Client: The target is an HTH iclR-type domain-containing protein from Myxococcota.

Its sequence: MTTHKRTTSEEAIALLGSVHELSRANLPIDLGVLAGRLGWGVGRVIRVLSHLEKKGLADRGRCRLSLAGLAVATMLEASRATAAA

The starting minibinder: RKKRKRERIRSLLDRLARRNGGGAAVAEVQTAYDEEEEETEEQLEFLLSFLSAYARNPNALISIARYWLSD

The two are predicted to dock like this:
Amino acid sequence: MTTHKRTTSEEAIALLGSVHELSRANLPIDLGVLAGRLGWGVGRVIRVLSHLEKKGLADRGRCRLSLAGLAVATMLEASRATAAA
Amino acid sequence: RKKRKRERIRSLLDRLARRNGGGAAVAEVQTAYDEEEEETEEQLEFLLSFLSAYARNPNALISIARYWLSD
Repeated sequence: MTTHKRTTSEEAIALLGSVHELSRANLPIDLGVLAGRLGWGVGRVIRVLSHLEKKGLADRGRCRLSLAGLAVATMLEASRATAAA
Repeated sequence: RKKRKRERIRSLLDRLARRNGGGAAVAEVQTAYDEEEEETEEQLEFLLSFLSAYARNPNALISIARYWLSD
């Protein structure tokens, strides 16, 4: 069964941030951990993660963000922090 | 060649670090970039495009990210 459900930019941003948090904490990428942190079912995590891989922002073979994914995640964090200030 | 793209990315990261006062986000990307030597040419091109957009208008980054990440 192939899911065709659209992945929103908000879902992509949220998952990207969670993967970045795990990476920064030197923790392995784990679908169950991500599901728990986001409040999502594992199937939703898989769909959104696959979307990130399609965009070239995640690398499941290496269990981490790609360099581009890291750049997006870190720059988004910086933009939100600047806006808060 | 990849070498030229890496130099352009490095130069852009250096400019961003100075412009933003050496923000932690730019420093983290610089460190990861220096550690990563296996990037494909396509990954470098995406990274260069993203960083260039951020440098041009940091305030539009969330909107740019939403557009690029939308399905």

Consultant: Every structure and binding effect here comes from computation, with none measured in an experiment.

Client: Is the mutant with binder alanine 32 to lysine and serine 70 to threonine predicted to be the better binder?

Consultant: No, it is predicted to be comparable. Lys32 rests against target Leu70 but brings its positive charge near target Arg64, while Thr70 lacks the serine's backbone hydrogen bond to target Lys55. Gains and losses may cancel. The starting design remains the parent, the best design so far, on which each mutant is built.

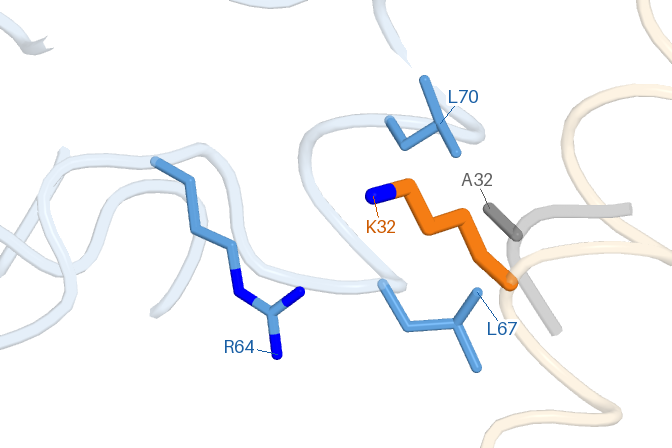
Alanine 32 to lysine near target Arg64, Leu67 and Leu70, with the old side chain gray, the new one orange and target residues blue. Only one of the repeated predictions is pictured each time, with dashes for its possible hydrogen bonds; the text goes by what most predictions agree on, which may be fewer bonds.

Client: Better, worse or tie: leucine 47 to serine with tyrosine 54 to glutamate?

Consultant: Worse, by prediction. In the parent, these helix 3 residues lie against target Leu67 and Met75, respectively. The mutant cannot be placed reliably on the target. Polar replacements probably suit those greasy partners poorly, though neither swap can be blamed alone.

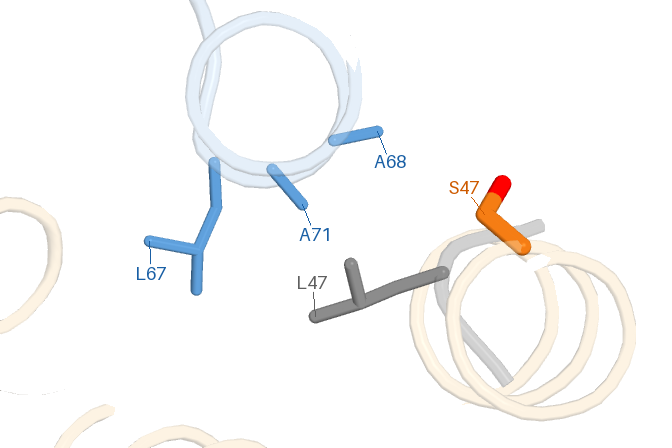
Leucine 47 to serine, with target Leu67, Ala68 and Ala71.

Client: Does the valine 29 to threonine mutant hold the target more tightly?

Consultant: Seemingly not; its predicted grip stays similar, so the parent stands. Threonine has much the same shape as valine and meets the same target residue, Ala71, from helix 2. Binder Ala25 picks up target Met75 without evident benefit.

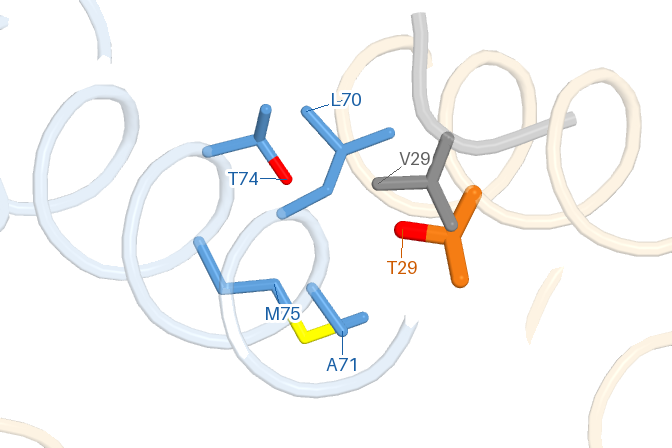
Valine 29 to threonine, with target Leu70, Ala71, Thr74 and Met75.

Client: How would you describe the impact of tryptophan 68 to phenylalanine on binding?

Consultant: Positive, the predictions say, and this becomes the parent. Either residue, in helix 4, makes a backbone hydrogen bond to target Lys55. Elsewhere, binder Leu47 gains target Ala68, while binder Phe50 loses target Met75. The smaller ring may let the helices settle differently, but the contacts give no clear reason.

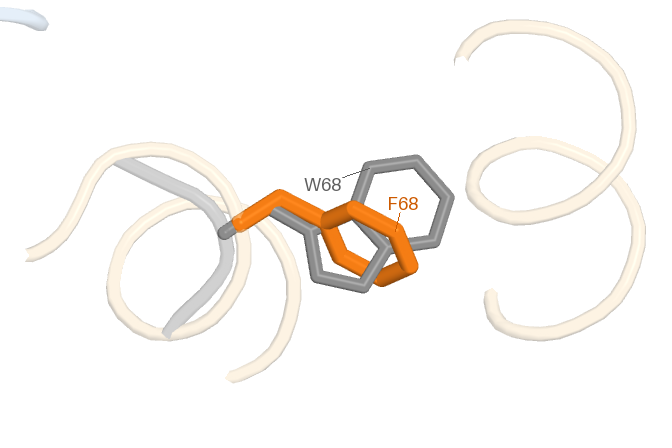
Tryptophan 68 to phenylalanine, with no target residue near enough to draw.

Client: After phenylalanine 68 to glutamate and leucine 69 to threonine, how well does it bind?

Consultant: Less well than before, by prediction. The parent's Leu69 nestles among target Ser9, Ala12, Ile13 and Leu57, with a backbone hydrogen bond to His51. No dependable arrangement emerges for the mutant. Trading neighboring hydrophobic side chains for a charged one and a small polar one plausibly undermines this end of helix 4.

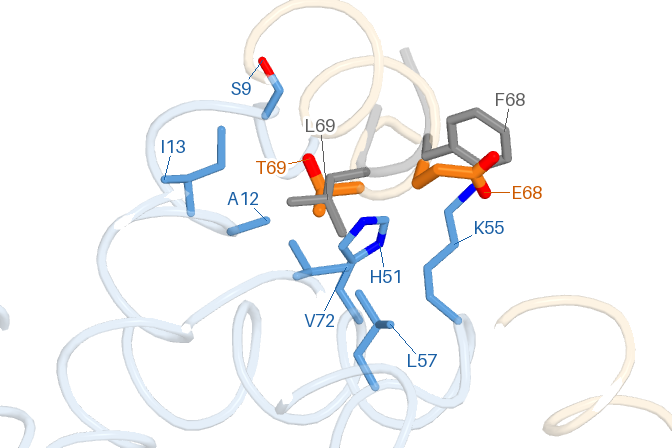
Leucine 69 to threonine and phenylalanine 68 to glutamate, with target residues including Ala12, Ile13, Lys55 and Leu57.

Client: Is glutamine 43 to glutamate with phenylalanine 50 to aspartate predicted to give a better binder?

Consultant: No, it is predicted to be far worse. The parent's Gln43 only grazes target Gly56, Ser66 and Ala68, while its Phe50 presses on target Val72. The mutant's position is uncertain. Burying an acid where a ring meets a nonpolar surface is probably costly, though the swap at 43 may contribute.

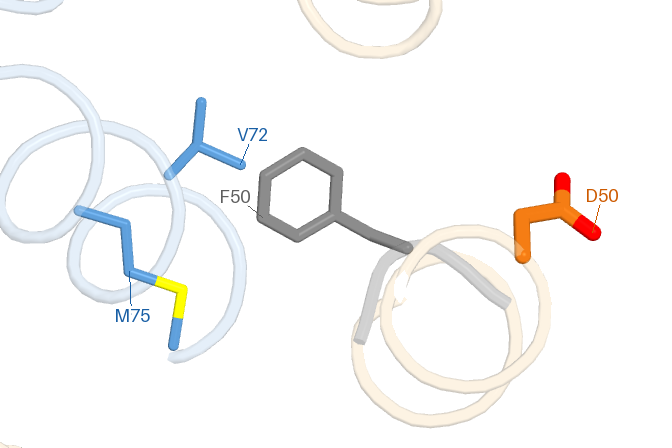
Phenylalanine 50 to aspartate, overlaid on the parent's pose beside target Val72 and Met75.

Client: How would you tag alanine 25 to proline with leucine 51 to lysine: better, worse or tie?

Consultant: Worse, and by a large predicted margin. In the parent, Ala25 sits against target Thr74 and Leu51 against target Met75. The mutant yields no trustworthy complex. Proline could distort helix 2, and lysine puts a charge at a hydrophobic contact; either might be responsible.

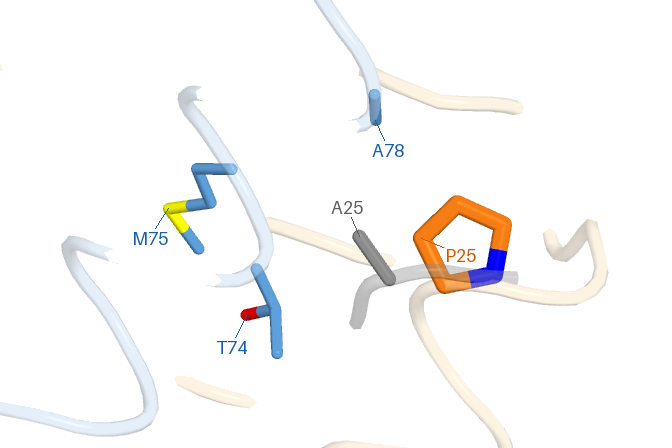
Alanine 25 to proline, overlaid on the parent's pose beside target Thr74, Met75 and Ala78.

Client: Does phenylalanine 68 to valine tighten the hold?

Consultant: Seemingly not; the modelled grip loosens. The backbone hydrogen bond to target Lys55 survives, and binder Asp71 gains one to the backbone of target Thr7, but binder Leu47 loses target Ala68. Valine is small and less comfortable in a helix. With tryptophan also trailing, phenylalanine may offer the most suitable size.

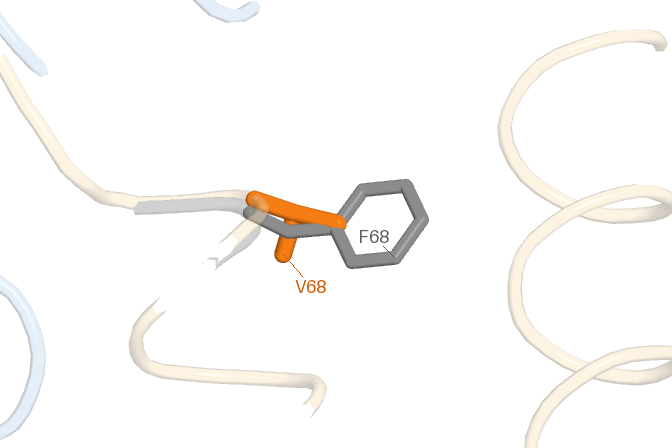
Phenylalanine 68 to valine, with no target residue close enough to show.

Client: What is the impact of glutamate 38 to valine on binding?

Consultant: Negligible, as computed. This binder loop position gives up its salt bridge to target Arg62, as does binder Glu36, and valine finds no lasting partner. Binder Phe50 regains target Met75. That may compensate, or the loop's salt bridges may simply be worth little.

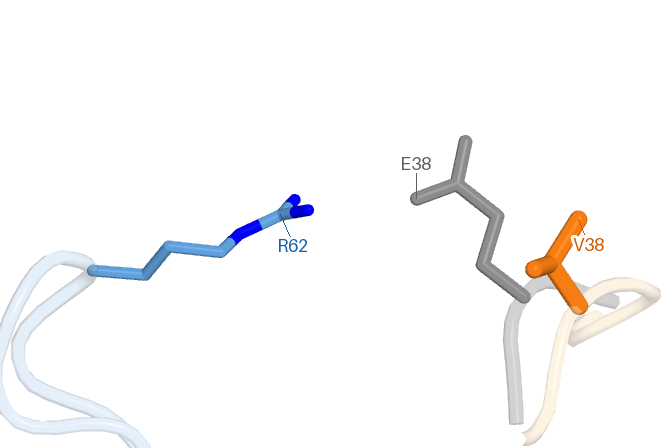
Glutamate 38 to valine, with target Arg62.

Client: After alanine 32 to glutamate and aspartate 71 to proline, how well does it bind?

Consultant: It is expected to bind about as well as before. Both original residues only skim the target. Glu32 now leans on target Leu70, and Pro71, the binder's last residue, on target Thr8. The added contact brings no clear advantage, so neither swap is kept.

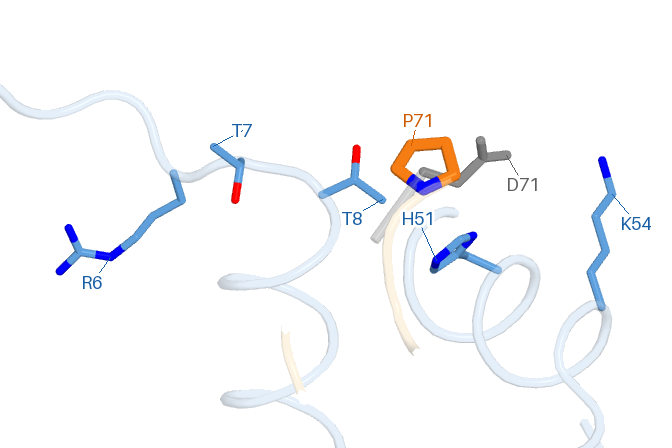
Aspartate 71 to proline, with target Arg6, Thr7, Thr8, His51 and Lys54.

Client: Is the leucine 69 to histidine mutant predicted to be the better binder?

Consultant: No, it is predicted to be worse. This swap isolates the leucine that fits among target Ser9, Ala12, Ile13 and Leu57, and without it the binder has no convincing placement. Histidine's flat, polar ring is probably a poor match for that mostly nonpolar patch.

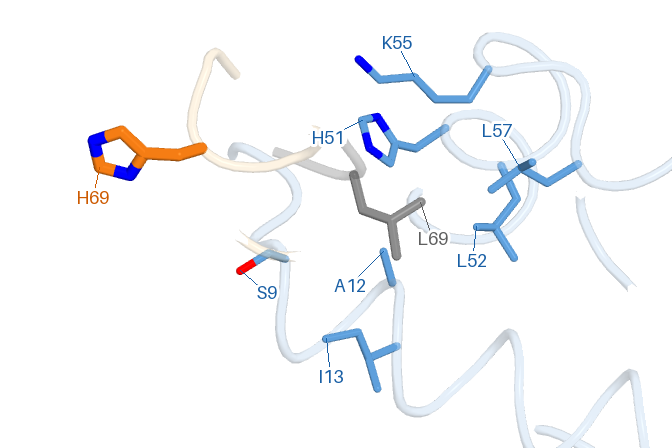
Leucine 69 to histidine, overlaid on the parent's pose among target residues including Ser9, Ala12, Ile13 and Leu57.

Client: Better, worse or tie for glutamate 28 to tryptophan with glutamate 36 to alanine?

Consultant: A predicted tie, leaving the parent unchanged. Trp28 lies against target Leu70 and Thr74 but forfeits the glutamate's hydrogen bond to His20 and salt bridge to Arg24. Ala36 loses the bridge to target Arg62. The ring's packing and new hydrogen bonds from binder Glu39, Gln43 and Asp71 to the target backbone may make up the difference.

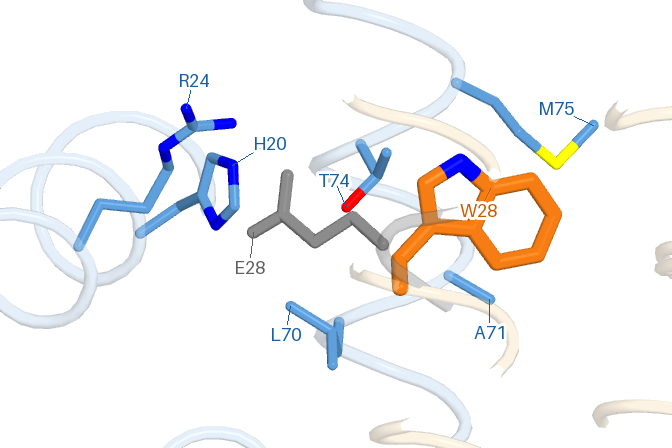
Glutamate 28 to tryptophan, with target residues including His20, Arg24, Leu70 and Thr74.

Client: Does the mutant with alanine 32 to leucine and leucine 69 to asparagine hold on more tightly?

Consultant: Seemingly not; its predicted grip loosens greatly. The parent's Ala32 just brushes target Leu67 and Leu70, whereas its Leu69 covers the patch around target Ala12. The mutant's own contacts are uncertain. The result fits the other polar replacements at 69, although the extra bulk at 32 could add to the damage.

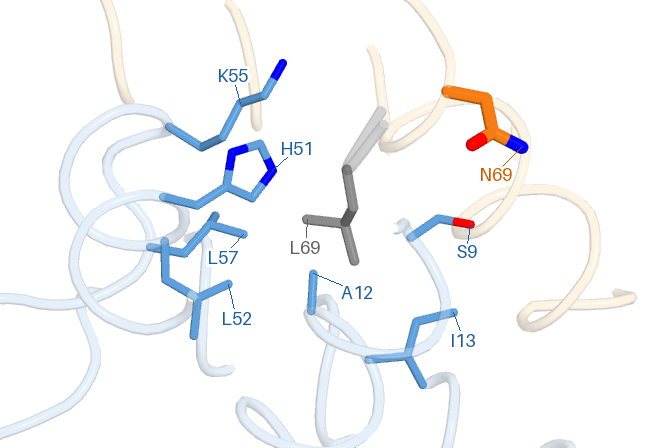
Leucine 69 to asparagine, overlaid on the parent's pose among target residues including Ala12, Ile13, His51 and Leu57.

Client: How would you describe the impact of leucine 47 to tyrosine?

Consultant: Strongly negative, according to the predictions. Binder Leu47 fits against target Leu67 and Ala68, and with tyrosine no reliable binding arrangement appears. I infer that the site cannot accommodate a long, rigid ring tipped with a hydroxyl.

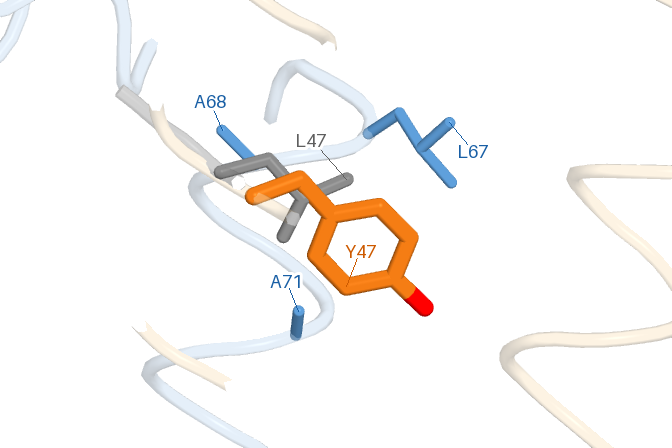
Leucine 47 to tyrosine, with target Leu67, Ala68 and Ala71.

Client: After phenylalanine 46 to leucine, how well does it bind?

Consultant: Better than before, as modelled, so this is the new parent. Position 46 keeps target Ala68 and shifts from Leu57 to Gly56. Binder Gln43 now hydrogen-bonds to the backbones of target Gly56 and Ala68, and binder Glu28 reaches target Leu70. The smaller side chain may let helix 3 seat more favorably. Some contacts go, including binder Leu47 with target Ala68 and binder Leu69 with target Ile13.

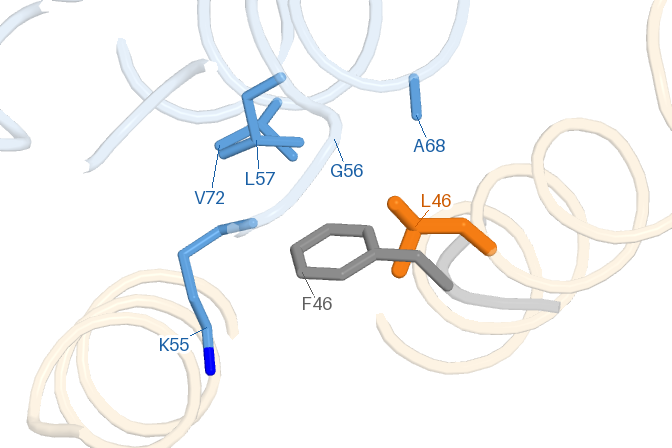
Phenylalanine 46 to leucine, with target Lys55, Gly56, Leu57, Ala68 and Val72.

Client: Is glutamate 28 to aspartate with leucine 47 to alanine predicted to bind better?

Consultant: No, the prediction is worse. Asp28 keeps the salt bridge to target Arg24 but no longer reaches His20, Leu70 or Thr74. Ala47 still meets target Leu67 and adds Ala68, while binder Gln43 loses its bond to that alanine's backbone. Both swaps shorten a side chain, and either could leave the interface less well filled.

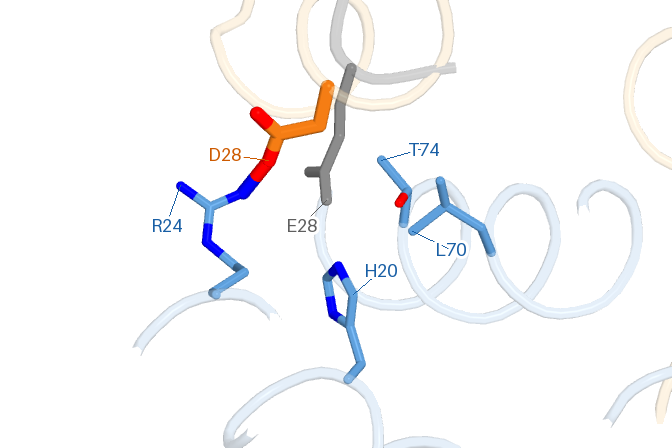
Glutamate 28 to aspartate, with target His20, Arg24, Leu70 and Thr74.

Client: Which tag fits leucine 61 to phenylalanine with aspartate 71 to glutamine: better, worse or tie?

Consultant: Better, by prediction, and both swaps pass into the parent. In helix 4, Phe61 keeps the leucine's contacts with target Met75 and Leu76 and extends to Val72. Binder Ile62 gains target Ser79, and binder Gln43 bonds to the backbone of target Leu67. Gln71, like the aspartate, hardly engages target His51 and Lys55. Fuller hydrophobic coverage is a plausible explanation, but the swaps are not tested separately.

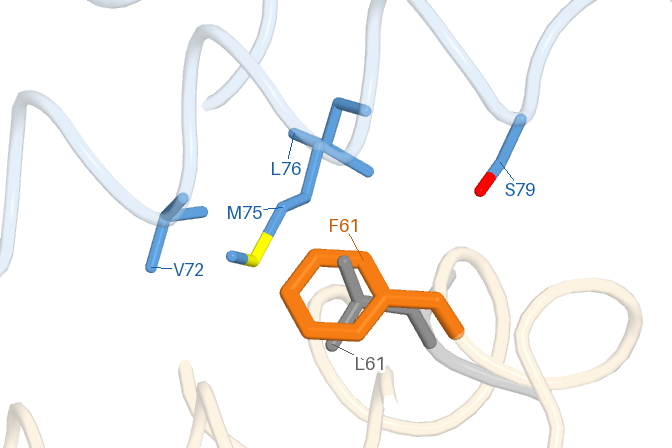
Leucine 61 to phenylalanine, with target Val72, Met75, Leu76 and Ser79.

Client: Does alanine 32 to glycine with phenylalanine 61 to tyrosine give a tighter hold?

Consultant: Seemingly not; the computed grip loosens sharply, with no well-defined complex. Tyrosine would bring a hydroxyl toward the target's nonpolar Val72, Met75 and Leu76. Binder Ala32 makes little contact, but glycine there could destabilize helix 2, so the cause remains open.

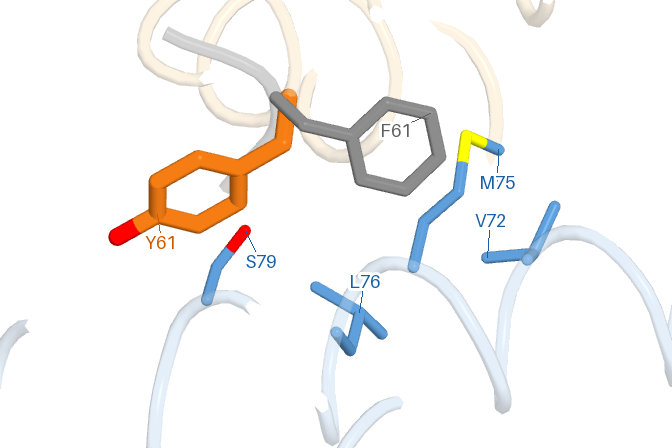
Phenylalanine 61 to tyrosine, with target Val72, Met75, Leu76 and Ser79.

Client: What impact do glutamate 7 to arginine and valine 29 to threonine have on binding?

Consultant: A positive one is predicted, and both are kept. Position 7, in helix 1, has no persistent target contact before or after. Thr29 stays on target Ala71 but loses Leu70. Binder Ala25 trades packing against target Thr74 for a backbone hydrogen bond, and binder Glu28 comes near the like-charged target Glu77. These contacts do not readily explain the gain. Since the threonine alone ties in the starting design, the arginine, the pairing or the changed background may matter.

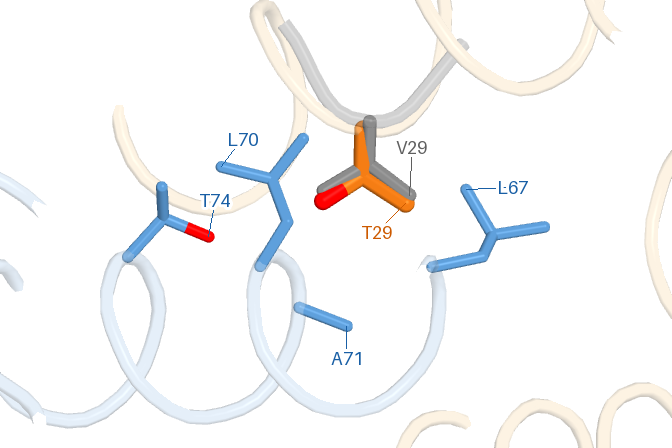
Valine 29 to threonine, with target Leu67, Leu70, Ala71 and Thr74.

Client: Which design is best overall?

Consultant: That last mutant, which is predicted to bind far better than the start. It carries Arg7, Thr29, Leu46, Phe61, Phe68 and Gln71.

Its sequence: RKKRKRRRIRSLLDRLARRNGGGAAVAETQTAYDEEEEETEEQLELLLSFLSAYARNPNAFISIARYFLSQ

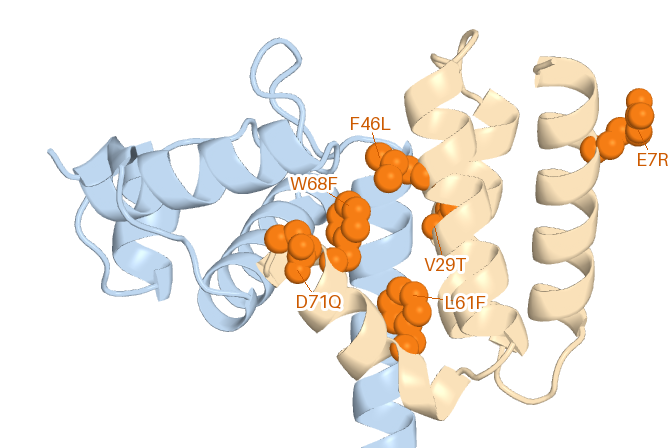
The whole final complex, with the target pale blue, the binder pale orange and side chains that differ from the start as orange spheres.

Client: What does this target want from a binder?

Consultant: The predictions favor well-sized hydrophobic side chains along the target helix running from Leu67 to Leu76. On the binder, that means leucine at 46 and 47 and phenylalanine at 50 and 61, with Leu51 and Tyr54 covering target Met75. Near the binder's end, they favor Phe68 beside target Lys55 and Leu57, and Leu69 against target Ser9 and Ala12. Single swaps support the choices at 46, 47, 68 and 69; the others rest on paired swaps.

Around that core, binder Gln43 supplies hydrogen bonds to the target backbone, and binder Glu28 has the length to reach target His20 and Arg24, though a mutant with tryptophan there ties. The binder's loop salt bridges appear dispensable, and its position 71 accepts varied side chains.

The predictions argue against polar residues at binder position 69, tyrosine at 47 and valine at 68. Less directly, they discourage charges on the hydrophobic face, a hydroxyl at 61, and proline or glycine in helix 2. They also favor fit over sheer bulk: leucine over phenylalanine at 46, and phenylalanine over tryptophan at 68.